Reading a nanobody interface one edit at a time: a phage nonstructural protein as the target

The target is a nonstructural protein from an unclassified member of the Microviridae, a family of small single-stranded DNA phages; the chain shown may be only one domain of it.

Target sequence: MILQIFSVRDVQAEAFMQPFFAPAIGAALRSLTDAVNDEKHEFSKHSSDYTLYHLGSFDDNTGMVIPEDTPKRIISCLELVMKTTN

The binder is a nanobody, a single antibody domain that usually grips its target through three loops, CDR1, CDR2 and CDR3.

Starting binder sequence: QVQLAESGGGLVQPGGSLRLSCSASGGTFDSHYSGWYRQAPGKQRELVASIFGTGDIKTNYADSVKGRFTISRDNVEKRVYLEMNNLKPEDTAVYYCNALVDDDLYWGQGTQVTVSS

Residues are numbered sequentially along each chain. Every structure and every outcome below was computed, and none was measured in a laboratory.

The site on the target combines a helical stretch from Ile25 to Asp34, a strand containing Lys72, Ile74 and Ile75, and a segment from Glu79 to Thr85. Much of it is greasy (Ile25, Leu29, Ile74, Ile75, Leu80, Met82), with charges at Arg30, Asp34, Lys72 and Glu79. The starting design had no confidently modelled pose on this surface, so its contacts could not be read. Each candidate below was made from the best design so far and compared with it.

With Tyr33Asn, in CDR1 of the binder, the predicted hold on the target loosened. The edit swapped a large aromatic side chain for a small polar one. Neither version had a pose reliable enough to show what residue 33 was touching, so the contacts cannot explain the result. Tyr33 stayed.

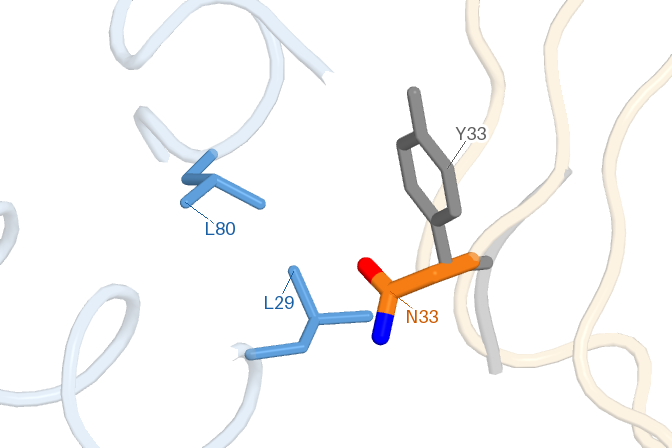
Tyr33Asn in the binder, with the old side chain in gray, the new one in orange and target residues Leu29 and Leu80 in blue. Dashes in these pictures mark polar contacts in a single prediction; only those that persist from model to model count as bonds in the text.

The Asp104Trp variant, edited in CDR3, was predicted to bind less strongly than the best design so far. A small, negatively charged side chain gave way to a bulky aromatic one. Again no dependable pose existed before or after, and the cause stays open. Asp104 was kept.

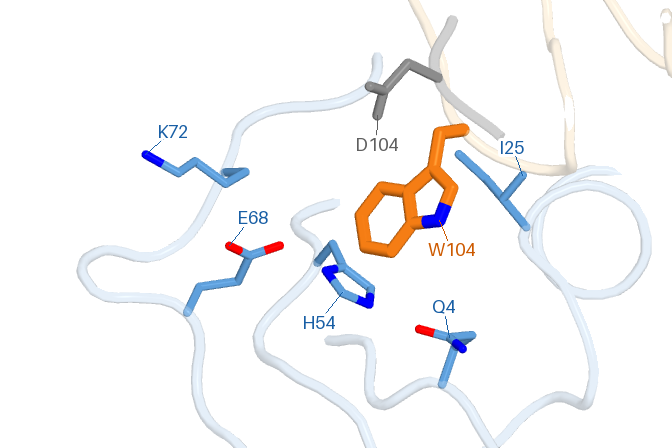
Asp104Trp in the binder, with target residues Gln4, Ile25, His54, Glu68 and Lys72.

The predicted outcome of Leu100Lys, also in CDR3, was a loss for engagement of the target. The edit replaced a greasy side chain with a long, positively charged one. Without a trustworthy pose on either side of the change, no contact could be blamed. Leu100 remained in the best design so far.

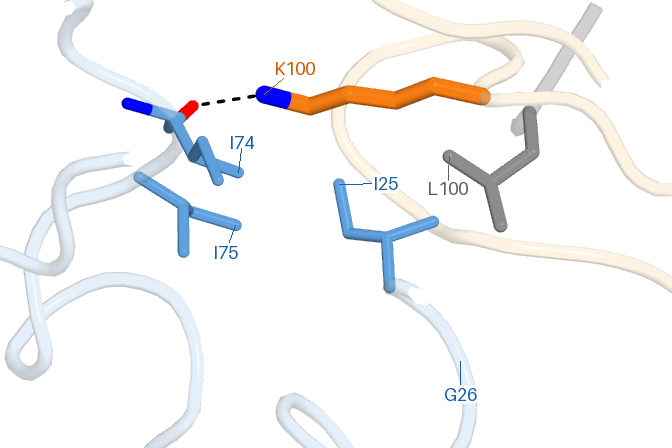
Leu100Lys in the binder, with target residues Ile25, Gly26, Ile74 and Ile75.

Under Thr54Trp in CDR2 together with Asp104Gln in CDR3, predicted affinity for the target went up. The model now placed the binder well enough for contacts to be read. Trp54 lay against the target's Pro23, Ala24 and Ala27, and Gln104 against its Lys72. A broad aromatic ring plausibly suits that small, nonpolar patch, but the edits came together and neither can take the credit alone. This pair became the new best design, and both edits were carried forward.

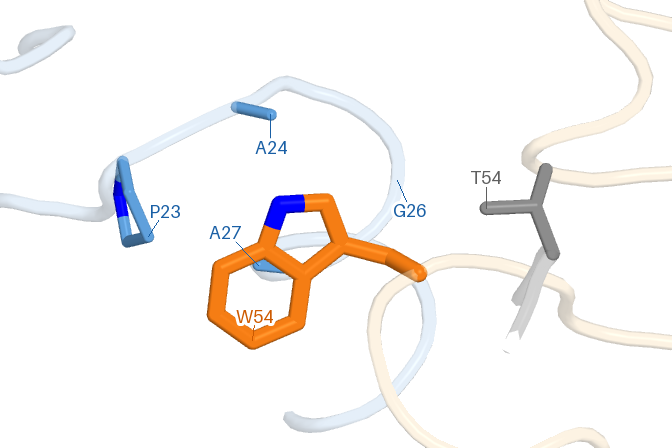
Thr54Trp in the binder, with target residues Pro23, Ala24, Gly26 and Ala27.

There was reason to expect that Trp54Ile with Lys58Glu, both in CDR2, would make binding to the target much weaker. Before the edits, Trp54 covered Pro23, Ala24 and Ala27, while Lys58 lay along the target's Arg30 and formed a salt bridge with its Asp34. Afterward there was no reliable pose. Glutamate reverses the charge facing Asp34, a likely source of repulsion, though the smaller Ile54 may have contributed too. Both edits were dropped.

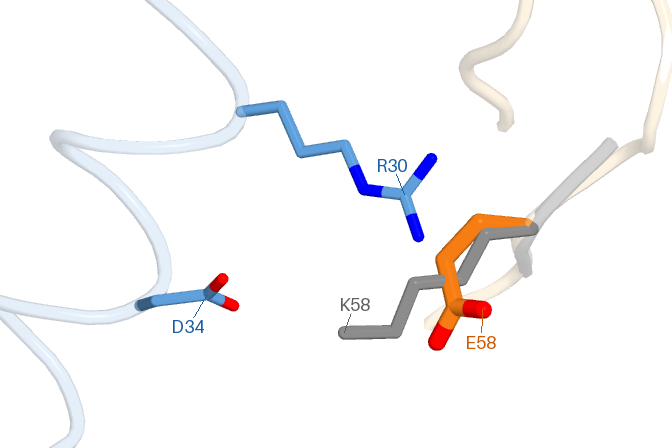
Lys58Glu in the binder, with target residues Arg30 and Asp34.

With Asp56Ile, in CDR2, the predicted hold of the binder on the target was about unchanged. Residue 56 met the target through its own backbone, which hydrogen-bonded to Arg30 before and after the edit. Neither side chain had a noted contact, which may be why exchanging a charged group for a greasy one mattered so little. The best design so far kept Asp56.

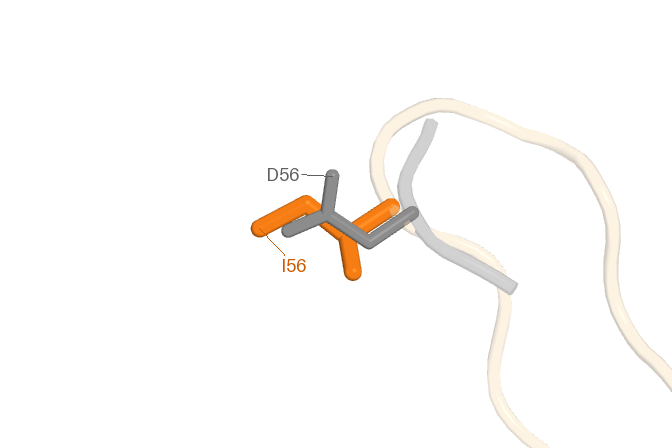
Asp56Ile in the binder, where no target residue is close enough to be drawn.

The variant carrying Asp103Tyr and Leu105Phe, both in CDR3, was predicted to bind far less strongly. Asp103 had only light contact with the target's Ile25 and Lys72, and Leu105 rested on Ile75. Neither contact could be confidently placed afterward. Both new side chains are bulky aromatics, so crowding is a reasonable suspicion, but the pair does not show which one did the harm. Neither was kept.

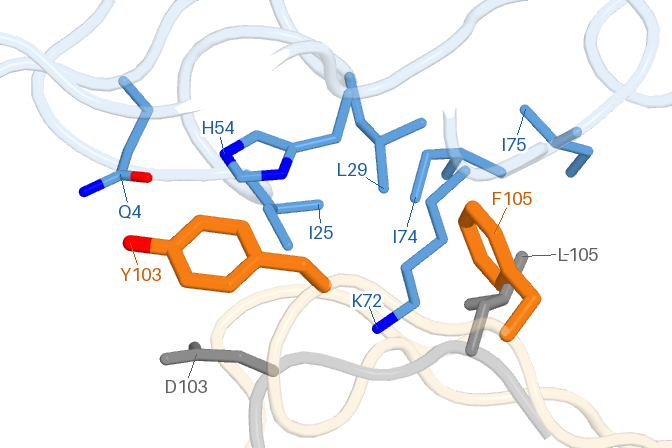
Asp103Tyr and Leu105Phe in the binder, with target residues that include Ile25, Lys72, Ile74 and Ile75.

The outcome of Leu100Arg for engagement of the target was a predicted loss. This time the original contact was visible: Leu100, in CDR3, sat against the target's Ile25, and the contact was no longer confidently modelled once arginine took its place. A charged side chain is probably a poor partner for isoleucine, an idea that also fits the earlier lysine at this position. Leu100 stayed.

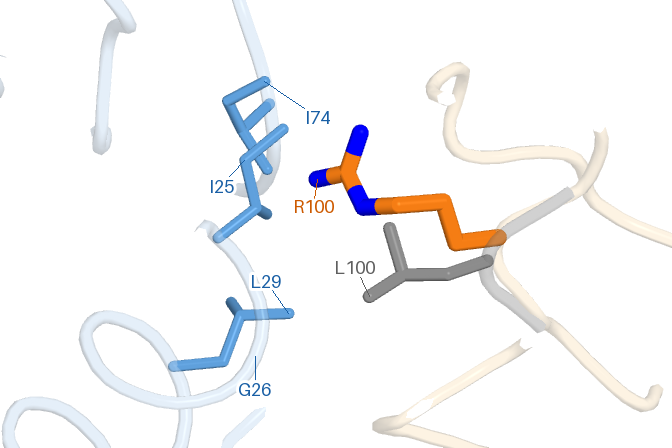
Leu100Arg in the binder, with target residues Ile25, Gly26, Leu29 and Ile74.

Under Leu105Ile, in CDR3, predicted affinity for the target went up by a large margin. The two side chains are equally greasy and the same size, differing only in where they branch. Leu105 had rested on the target's Ile75; Ile105 rested on the neighboring Ile74. The new shape may fit this strand better, but so modest a change in contacts does not account for the size of the gain. Ile105 was carried forward in the new best design.

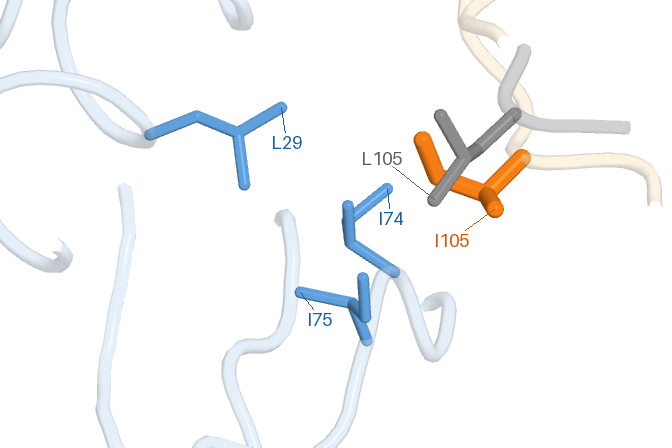
Leu105Ile in the binder, with target residues Leu29, Ile74 and Ile75.

There was reason to expect that Asp56Ser, in CDR2, would make binding to the target neither stronger nor weaker. The backbone of residue 56 kept its hydrogen bond to Arg30, just as it had with isoleucine there. Elsewhere, the binder's Asp63 gained a contact with the target's Thr85, with no clear benefit. The side chain at 56 again appeared to matter little, and Asp56 was retained.

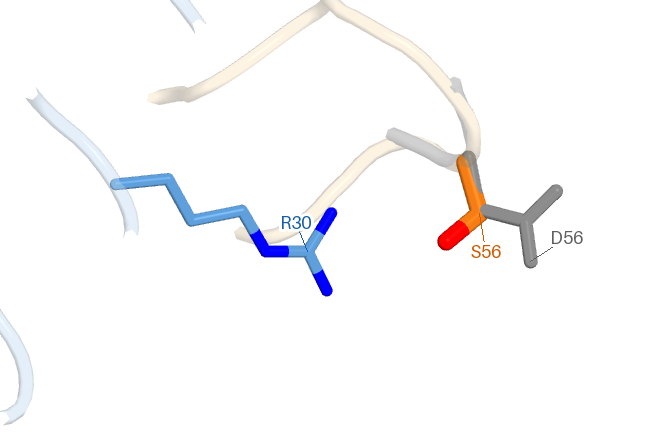
Asp56Ser in the binder, with target residue Arg30.

With Asp102Ala and Asp103Ile, neighbors in CDR3, the predicted hold of the binder on the target loosened greatly. Asp102 had made slight contact with the target's Lys72, and Asp103 had leaned on Ile25. No dependable pose survived the double edit. Removing two negative charges near a lysine is a plausible cause, although the separate contributions cannot be told apart. Both aspartates stayed.

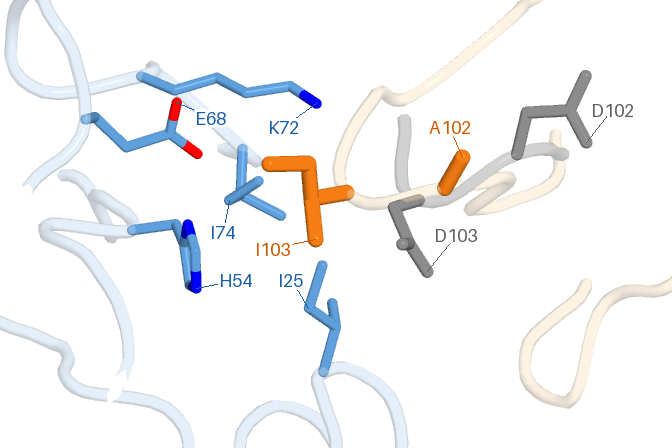
Asp102Ala and Asp103Ile in the binder, with target residues that include Ile25, Lys72 and Ile74.

The variant with Leu100Ile and Ile105Val, both in CDR3, was predicted to bind less strongly. Ile100 kept the contact with the target's Ile25 and added Leu29. Val105, however, made only faint contact with Ile25, Leu29, Ile74 and Ile75, where Ile105 had rested squarely on Ile74. Valine is the smaller side chain and may fill the space less well, but the edits were not tested apart. The best design so far kept Leu100 and Ile105.

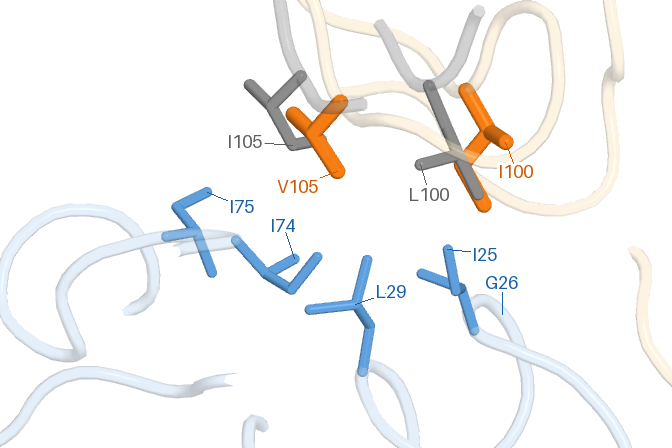
Leu100Ile and Ile105Val in the binder, with target residues Ile25, Gly26, Leu29, Ile74 and Ile75.

The outcome of Ser50Asp, in CDR2, for engagement of the target was a large predicted loss. Ser50 had only grazed the target's Met82, and with aspartate no confident pose remained. Placing a negative charge beside a greasy methionine is probably unfavorable, even where the original contact was slight. Ser50 was kept.

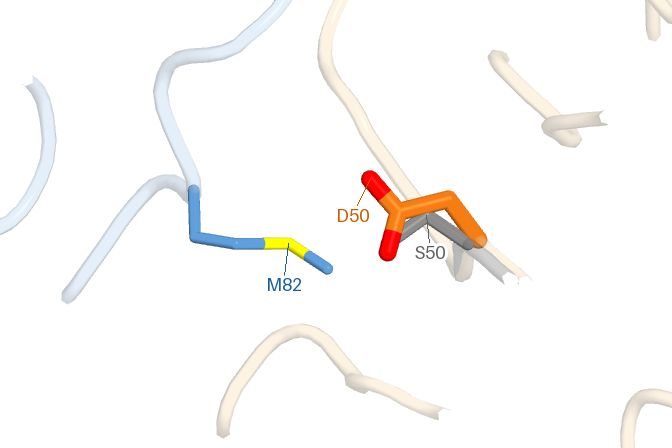
Ser50Asp in the binder, with target residue Met82.

Under His32Val in CDR1 and Phe52Thr in CDR2, predicted affinity for the target went down sharply. Phe52 had covered the target's Leu29, Arg30 and Thr33; Thr52 met only Met82. Val32 did gain contact with Gly26 and Leu29, where His32 had lightly met Ala24 and Gly26. The whole pose shifted, and the salt bridge between the binder's Arg45 and the target's Glu79 disappeared. Losing the large aromatic ring at 52 is a likely contributor, but the paired edits leave that unproven. Neither was carried forward.

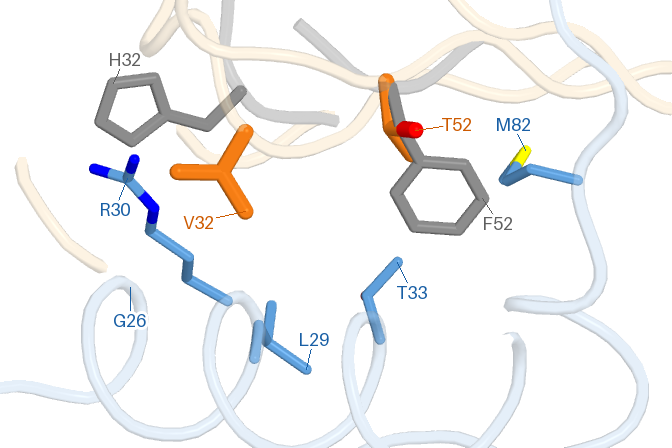
His32Val and Phe52Thr in the binder, with target residues Gly26, Leu29, Arg30, Thr33 and Met82.

There was reason to expect that Asp103Gly, in CDR3, would make binding to the target much weaker. Asp103 had rested on the target's Ile25, and the glycine variant had no reliable pose. This edit was made alone, so the predicted loss belongs to position 103. Glycine, like the tyrosine and isoleucine tried there before, lacks the negative charge that may suit nearby Lys72. Asp103 stayed.

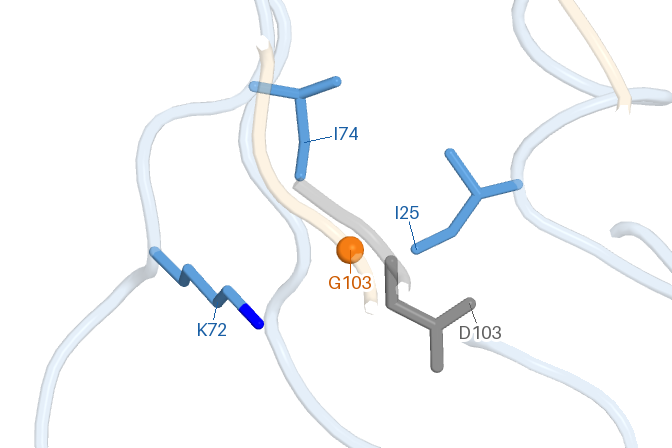
Asp103Gly in the binder, with target residues Ile25, Lys72 and Ile74.

With Ser50Val, in CDR2, the predicted hold of the binder on the target tightened. Val50 still made only slight contact with the target's Met82, but the binder's Asn60 now rested on that methionine as well. A small greasy side chain plausibly suits this spot better than a polar one, in keeping with the poor result for aspartate. Val50 was carried forward in the new best design.

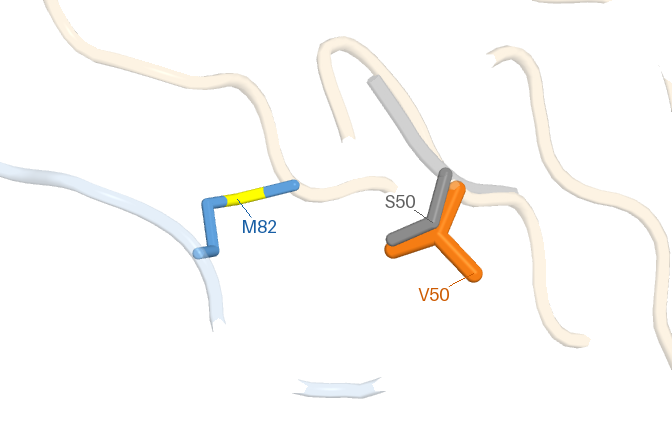
Ser50Val in the binder, with target residue Met82.

The Tyr33Glu variant, edited in CDR1, was predicted to bind far less strongly. Tyr33 had lain against the target's Leu29 and Leu80, and with glutamate no confident pose remained. A charged side chain is likely to be a poor match for two leucines, and the earlier asparagine, also polar and without a ring, fared badly too. Tyr33 was kept.

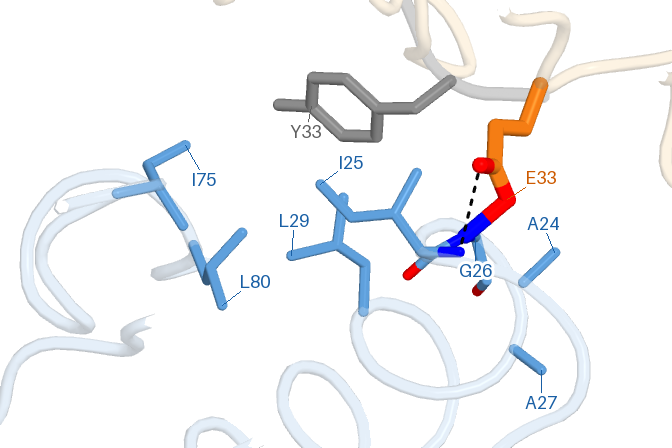
Tyr33Glu in the binder, with target residues that include Leu29, Ile75 and Leu80.

The overall best design was therefore the one carrying Ser50Val, Thr54Trp, Asp104Gln and Leu105Ile. It was predicted to bind far better than the starting binder, and its interface was modelled with moderate confidence.

Final binder sequence: QVQLAESGGGLVQPGGSLRLSCSASGGTFDSHYSGWYRQAPGKQRELVAVIFGWGDIKTNYADSVKGRFTISRDNVEKRVYLEMNNLKPEDTAVYYCNALVDDQIYWGQGTQVTVSS

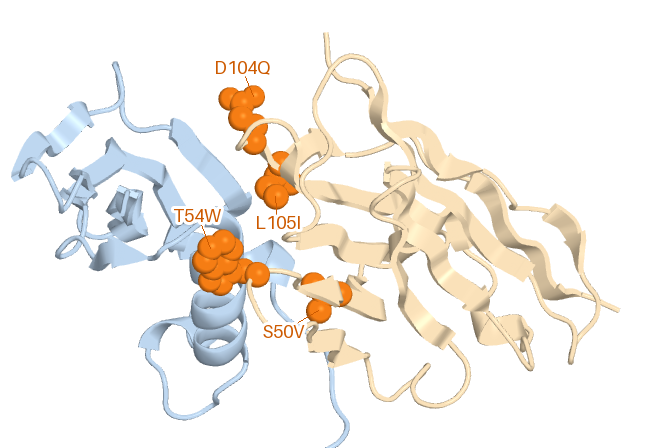
The whole final complex, with the target in pale blue, the binder in pale orange and the side chains that differ from the start as orange spheres.

For this target, the predictions favor a binder that meets the greasy helix and strand with well-fitted nonpolar side chains. Position 33 should stay a tyrosine against Leu29 and Leu80, since both polar replacements lost. Position 100 should stay a leucine against Ile25; lysine and arginine each lost there alone. Position 105 favors isoleucine over leucine on the strand, while valine and phenylalanine came only in losing pairs. Position 50 favors valine over serine beside Met82, and aspartate should be avoided.

Large aromatics appear useful at 54, over Pro23, Ala24 and Ala27, and at 52, over Leu29, Arg30 and Thr33, though both lessons rest on paired edits. Size alone is no recipe, since tryptophan at 104 lost. Glutamine there was part of a winning pair.

Charge needs matching to its surroundings. Aspartate at 103, near Ile25 and Lys72, is worth keeping, since replacing it with glycine alone brought a large predicted loss. Lysine at 58 pairs with Asp34, and arginine at 45 with Glu79; keeping both is sensible, though neither was tested alone. Position 56 is the tolerant one, because its backbone makes the contact with Arg30, so its side chain could be varied for other purposes at little predicted cost.